Client: My target is a protein adenylyltransferase from Bacilli, possibly just one domain. How does my starting minibinder sit on it?

Target: MEKYNFGEDASYLLSHNKLGIQTLEQLEVAEAYAFMIRALEIENGLYQIPAFTKEGFIDLHRYLFQDIYHFAGEFRKVQLSKGTTRFCQFQYIDRMADEIFGALHTEGSWQDIAMAAKRLAYFKTEMNMLHPFREGNGRAIRIFIHAYARTKGYEWDYTNLVKEEYIKAMIESVVDTTALEAIFLKTLYK

Starting binder: MTREELLELAQEFKSLFKELSDANSSKDSSSDDEVEEALNDVLNFFDSAKELLEYAKEYFGLW

Modelled complex:
């Protein structure tokens, strides 16, 4: 569960969960279980992302969070920021998503793992800056990027990610993707 | 954990969460005891499924 700069996140999530959970502590646990059950189903082939499109990403988020949040698969209608990062203005999310996923659709094959790392860092950063959902963006983007890399012939072993290094690279990627590219270069394989 | 065991736990989890969700979506105040019972069933499931959560945290690198 991510913390955003506007301090009403707990109130919003508590009022929009499907389970009537009234404490943040219980909601965090329930969300973790709800997400993990669906993520394990994806890992075991019980769900596949329908297409690598805007609609496919929306459906992935719906699938991952359908048990816990009424807003699963729905683009946010409020501004979000975290630290000094200002995410896409909500009025432009739909248009910006069309541009990002349009570019992803026209992406060609990658010559080598260095190019794969560079292109995956680019798309992951663009999707992170889009940040189209009220919650669950990071987890949905990571699963989507992993599945997308597979369509290009690459596996992404994110079980070897160092959490602090990864978070720092994502923060830096707003202006410089070099650290994120280095993480992909260490964790991708054919 | 076997694939079959995972599927059984996933089905139990989904059933309990659906039951709680259905109970909570009721606007009938007479359902307060039903909501409390469903919540307790979910919390008991969390206790019995702690190994699944720990396995998946390591496997997915959840943070």
């Amino acid at each position: 569960m991510e913390k955003y700069n506007f301090g009403e996140d707990a109130s919003y999530l508590l009022s929009h969960n499907k389970l009537g959970i009234q404490t943040l502590e219980q909601l965090e646990v329930a969300e973790a279980y709800a997400f993990m059950i669906r993520a394990l189903e994806i890992e075991n082939g019980l769900y596949q992302i329908p297409a690598f499109t805007k609609e496919g990403f929306i459906d992935l988020h719906r699938y991952l969070f359908q048990d816990i949040y009424h807003f699963a698969g729905e683009f946010r209608k409020v501004q979000l920021s975290k630290g000094t990062t200002r995410f896409c203005q909500f009025q432009y999310i739909d248009r910006m998503a069309d541009e990002i996923f349009g570019a992803l659709h026209t992406e060609g094959s990658w010559q080598d793992i260095a190019m794969a790392a560079k292109r995956l860092a680019y798309f992951k950063t663009e999707m992170n800056m889009l940040h189209p959902f009220r919650e669950g963006n990071g987890r949905a983007i990571r699963i989507f990027i992993h599945a997308y890399a597979r369509t290009k012939g690459y596996e992404w072993d994110y079980t070897n990610l160092v959490k602090e290094e990864y978070i720092k690279a994502m923060i830096e990627s707003v202006v410089d993707t070099t650290a994120l590219e280095a993480i992909f270069l260490k964790t991708l394989y054919k | 954990m076997t694939r079959e065991e995972l599927l059984e736990l996933a089905q139990e989890f989904k059933s309990l969460f659906k039951e709680l969700s259905d109970a909570n979506s009721s606007k009938d105040s007479s359902s307060d005891d039903e909501v409390e019972e469903a919540l307790n069933d979910v919390l008991n499931f969390f206790d019995s499924a702690k190994e699944l959560l720990e396995y998946a945290k390591e496997y997915f690198g959840l943070w």

Consultant: Every structure and outcome here is computed, and nothing is measured. The binder lays two helices and a tail against the target. Its Phe13, Phe46 and Leu53 gather around target Tyr33, while Phe17 and Leu20 rest on target Leu19. Binder Lys14 forms a salt bridge with target Glu41, and in the tail, Phe60 lies against target Leu40.

Client: In the first round, is the F13Y+F46Y variant predicted to bind more strongly?

Consultant: No, more weakly. Both binder phenylalanines contact target Tyr33, with Phe13 also on Ile37 and Phe46 on Val29 and Ala30. Added hydroxyls may be awkward among these largely nonpolar neighbours, but the variant has no reliable placement to confirm that.

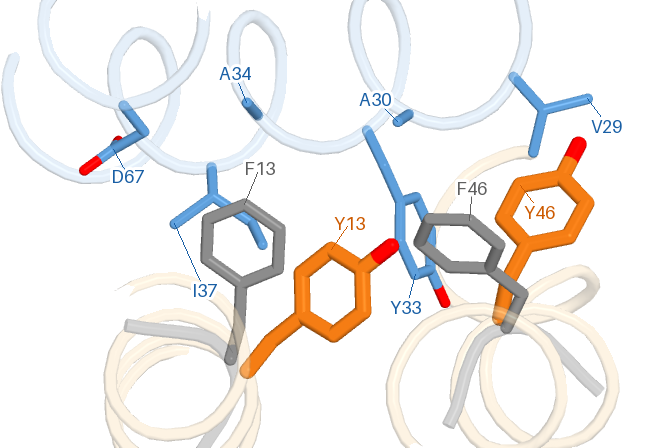
F13Y and F46Y near target Val29, Ala30, Tyr33 and Ile37, with old side chains gray, new ones orange and target residues blue. The close-ups each come from a single predicted structure, whose polar contacts are dashed; the text follows the consensus of the predictions, so the two can differ.

Client: True or false: A10L+F17I+F46N+F60S would boost affinity.

Consultant: False; predicted affinity falls, and the docking becomes uncertain. Three binder rings disappear, including Phe17 from target Leu19, Ala30, Ala34 and Asp67. Lost nonpolar surface is a plausible cause, though no edit can be singled out.

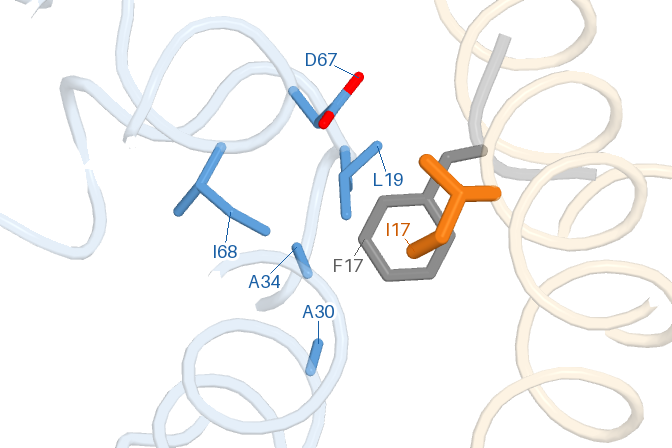
F17I beside target Leu19, Ala30, Ala34 and Asp67.

Client: Would F17V+N24F+A56K+F60W give a stronger or weaker binder?

Consultant: Weaker, by prediction, with no dependable pose. Binder position 17 again loses its ring, and the small Ala56, which sits against target Met36, becomes a long, charged lysine. Either might spoil the fit, as might the larger rings at 24 and 60.

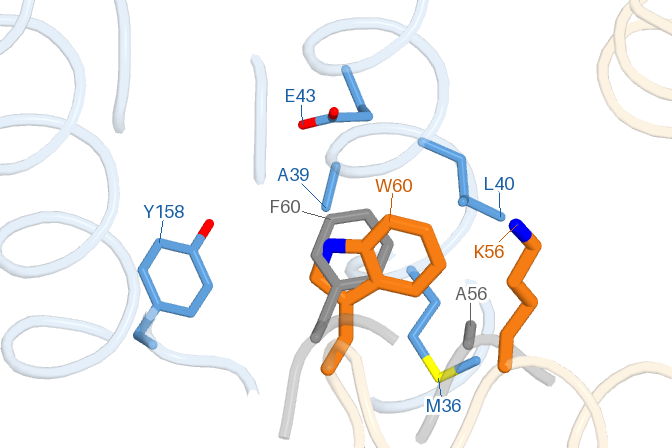
F60W and A56K near target Met36 and Leu40, with the variant laid onto the earlier design's pose.

Client: Is the binder improved by L43D+L52A+L53I+F60M?

Consultant: It appears not; modelled binding worsens sharply. The binder gives up Leu53 on target Tyr33 and Phe60 on target Leu40, and gains a charge near target Gln26. With no settled arrangement, the new contacts are unknown.

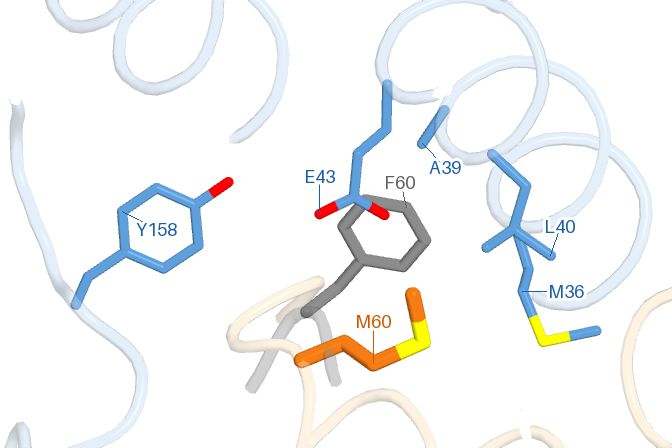
F60M near target Ala39, Leu40 and Glu43.

Client: Should N24V+K57E+E58K+F60H be avoided?

Consultant: No, predicted binding rises greatly, and this becomes the best design so far. Binder His60 leaves target Leu40 for Phe35 and Ala39, and hydrogen-bonds to target Glu43 and the Arg142 backbone. A ring with polar nitrogens seems suited to this mixed surface. Binder Tyr55 takes up target Leu40, and Val24 settles on target Leu19 and Gly20, which Asn24 only grazed. The swapped charges make little contact, but the credit belongs to all four edits together.

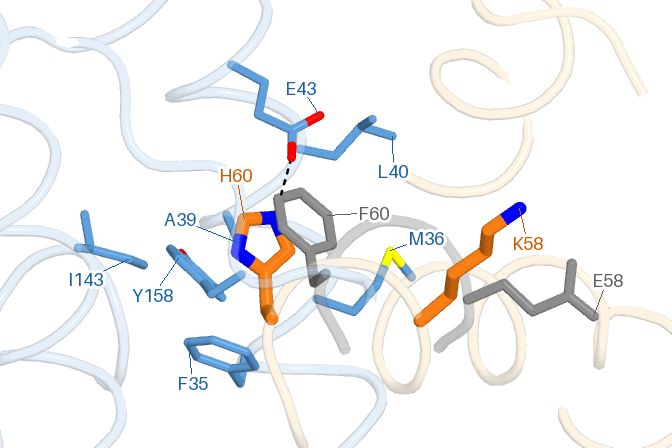
F60H and E58K, with target Phe35, Ala39, Leu40 and Glu43.

Client: Does L20M+S21R+A49E+K58E bind more tightly than the best design so far?

Consultant: No, it is expected to bind far less tightly, and its position is unresolved. Binder Leu20 loses its branched shape against target Leu19. Arg21 may be repelled by target Lys18, and Glu49 may crowd target Tyr33.

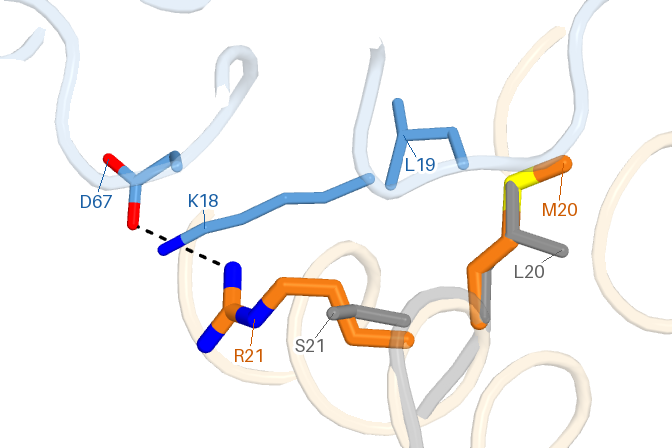
S21R and L20M beside target Lys18 and Leu19.

Client: Is R3S+A10P+F13L+L52V predicted to bind more strongly?

Consultant: No, much more weakly, without a trustworthy pose. The binder loses Arg3's salt bridge to target Glu43 and Phe13's ring against target Tyr33 and Ile37. Proline at 10 probably also disturbs the first helix, since it cannot donate a backbone hydrogen bond.

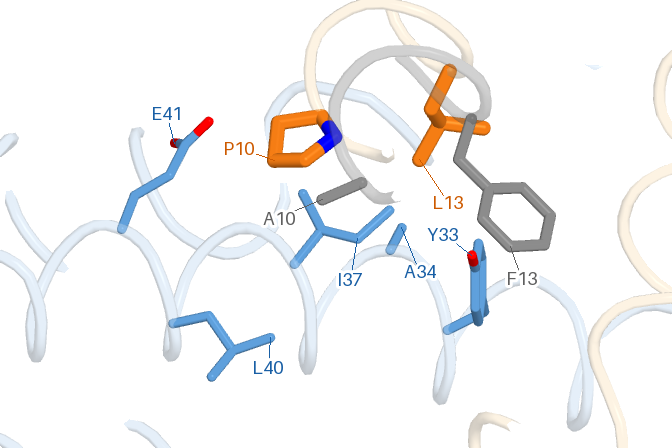
F13L and A10P near target Tyr33 and Ile37.

Client: True or false: S21A+L43F+A49S+Y59R would raise affinity.

Consultant: True, computed affinity goes up, and all four edits are kept. Binder position 59 trades contact with target Thr159 for an arginine salt bridge to target Glu43. Binder Phe43 spans target Ile21, Gln26 and Val29, where leucine reached only Gln26. These are the likeliest contributors, since Ala21 and Ser49 remain at the fringe.

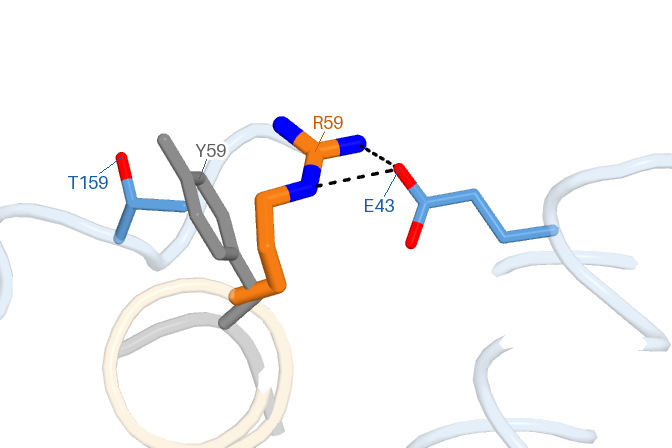
Y59R with target Glu43 and Thr159.

Client: Would V24I+L52R make it stronger or weaker?

Consultant: Far weaker, the prediction says, and no clear binding mode emerges. Arginine puts a charge where binder Leu52 meets the nonpolar target Leu40. Isoleucine may also be too large for Val24's spot on target Leu19 and Gly20.

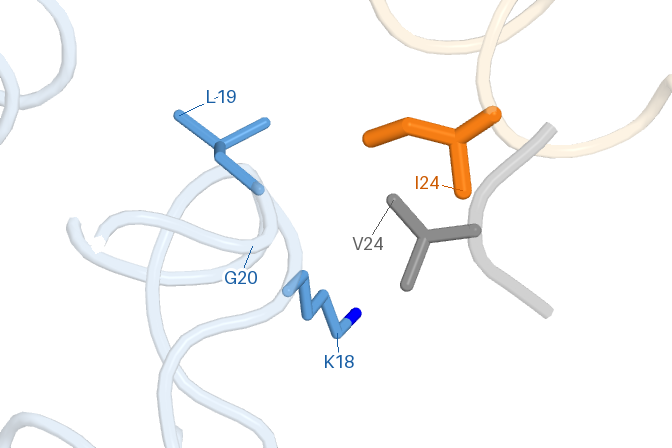
V24I beside target Lys18, Leu19 and Gly20.

Client: Is it improved by L39I+F46Y?

Consultant: Apparently not; predicted binding drops steeply. Binder Tyr46 keeps target Val29 and Tyr33 but loses Ala30, while position 39 stays marginal. Binder Arg3 also loses its hydrogen bond to the target's Asn44 backbone. These modest shifts don't fully explain so large a drop.

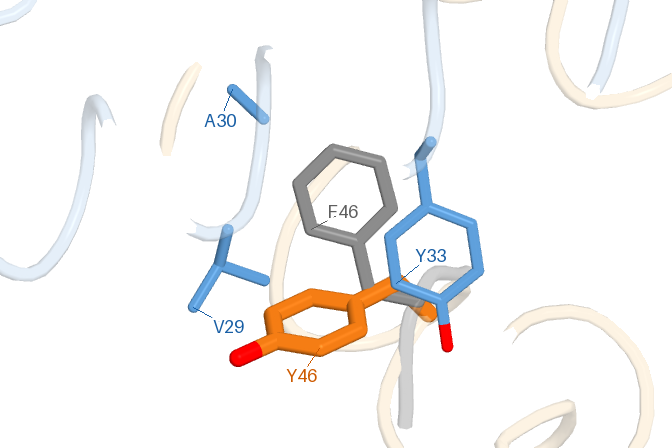
F46Y against target Val29, Ala30 and Tyr33.

Client: Should I avoid L6F+F43L?

Consultant: Not necessarily; it is neutral in the prediction, though it isn't carried forward. Binder Phe6 adds target Glu41 and Asn44 to the existing Leu40 contact, while Leu43 retreats to target Gln26 alone. A gain and a loss may cancel, or neither may matter much.

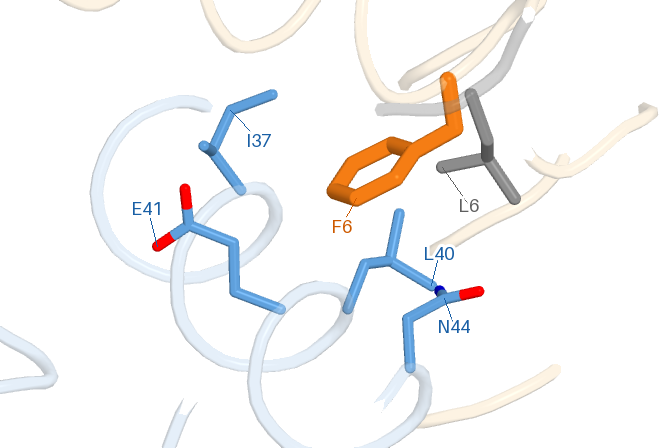
L6F near target Leu40, Glu41 and Asn44.

Client: Does F13W+A21Q+K58Q+H60M bind more tightly than the best design so far?

Consultant: No, far less tightly, as modelled. Binder Met60 only brushes the target, losing histidine's hydrogen bonds to Glu43 and Arg142 and its fit against Phe35 and Ala39. That seems the likeliest cost, though it isn't isolated. Binder Trp13 adds target Ala34, and both glutamines stay peripheral.

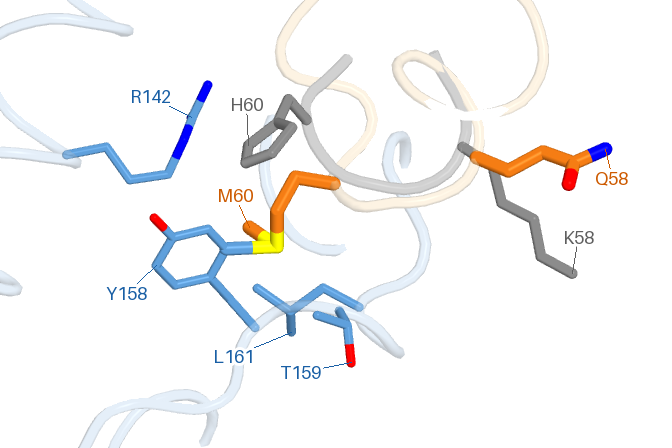
H60M and K58Q near target Arg142, Tyr158 and Thr159, with the old binder laid onto the new pose.

Client: Is F17L+L20P+V24W+L39F predicted to bind more strongly?

Consultant: No, much more weakly, and it finds no convincing seat. All four edits alter binder residues around target Leu19. Proline probably distorts the first helix, while the new rings may overfill the space.

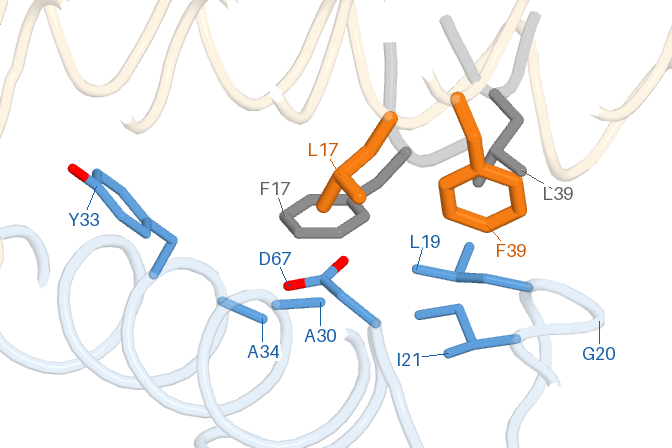
F17L and L39F around target Leu19, Ile21 and Ala34.

Client: True or false: A10I+A21Q+V24Y+S49M would boost affinity.

Consultant: False; expected affinity falls a long way. Binder Tyr24 keeps valine's partners, Ile10 reaches target Glu41 and Met49 reaches target Ile37. However, binder Phe13 and Phe17 both lose target Tyr33, so the added bulk may be displacing the central rings.

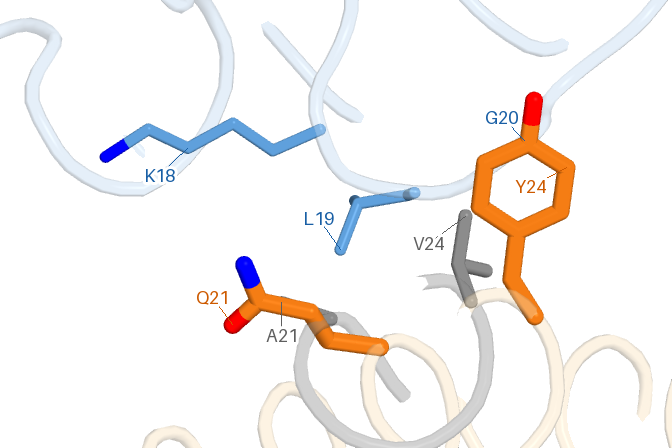
V24Y and A21Q beside target Lys18, Leu19 and Gly20.

Client: Stronger or weaker with N44E+G61P?

Consultant: Stronger, as computed, making this the best design so far. Binder Gly61 hardly engages the target, whereas Pro61 lies against target Arg142 and Tyr158. It gains a backbone hydrogen bond with Arg142 as binder His60 loses its own. In this loop, proline may usefully stiffen the chain. Binder Glu44 has no lasting contact, although an indirect contribution is possible.

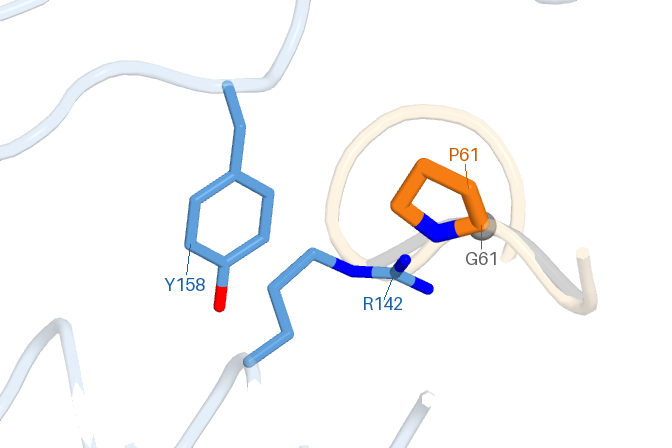
G61P with target Arg142 and Tyr158.

Client: Is that design improved by Q11S+F46Y?

Consultant: It seems not; predicted binding weakens. Binder Ser11 gives up a faint contact with target Glu41. Binder Tyr46 again loses target Ala30, and this time also the backbone hydrogen bond with target Tyr33. All three variants carrying F46Y lose ground, suggesting the hydroxyl fits poorly, although it never appears alone.

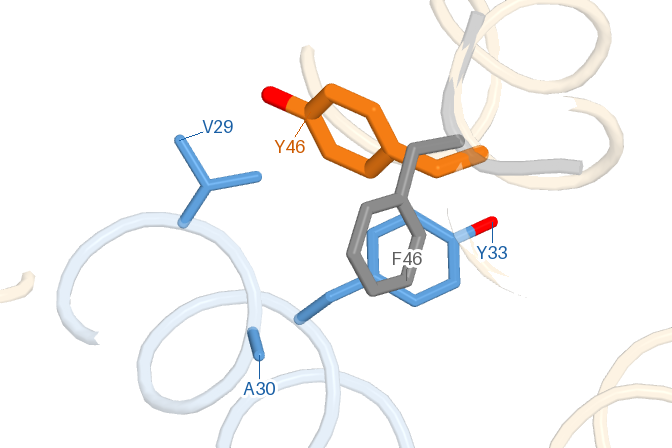
F46Y beside target Val29, Ala30 and Tyr33.

Client: Which design is best overall?

Consultant: The one combining N24V+K57E+E58K+F60H, S21A+L43F+A49S+Y59R and N44E+G61P. It is predicted to bind far better than the start, with a confidently modelled interface.

Final binder: MTREELLELAQEFKSLFKELADAVSSKDSSSDDEVEEALNDVFEFFDSSKELLEYAEKRHPLW

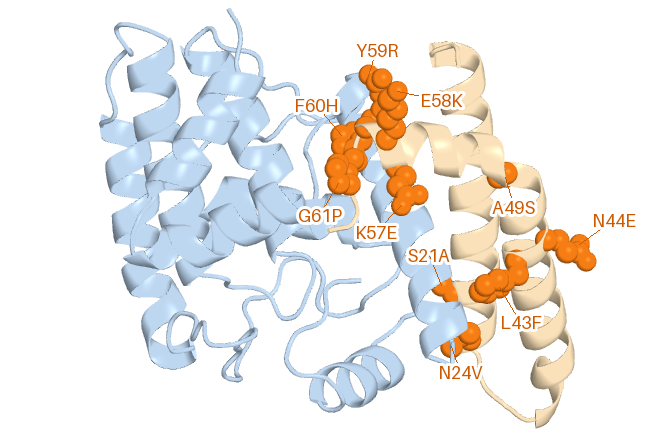
The whole final complex, with the target pale blue, the binder pale orange and side chains that differ from the start as orange spheres.

Client: So what does this target want from a binder?

Consultant: The predictions favor nonpolar cover along the target helix bearing Tyr33. That means binder phenylalanines at 13, 17 and 46, Leu53 against target Tyr33 and Met36, and a small Ala56 against target Met36 and Leu40. Target Leu19 suits binder Leu20 and a compact Val24, while binder Phe43 on target Gln26 and Val29 looks useful but not essential.

They also favor polar partners for the target's acids: binder Lys14 for Glu41, and Arg59 and His60 for Glu43. In the binder's tail, Pro61 fits target Arg142 and Tyr158, and Trp63 rests on target Leu161, Lys163 and Tyr166.

They disfavor proline within the binder's first helix, tyrosine at 46, smaller side chains at 13 or 17, anything larger than valine at 24, and charges at 49, 52 or 56. Since every edit comes with others, these preferences remain inferences.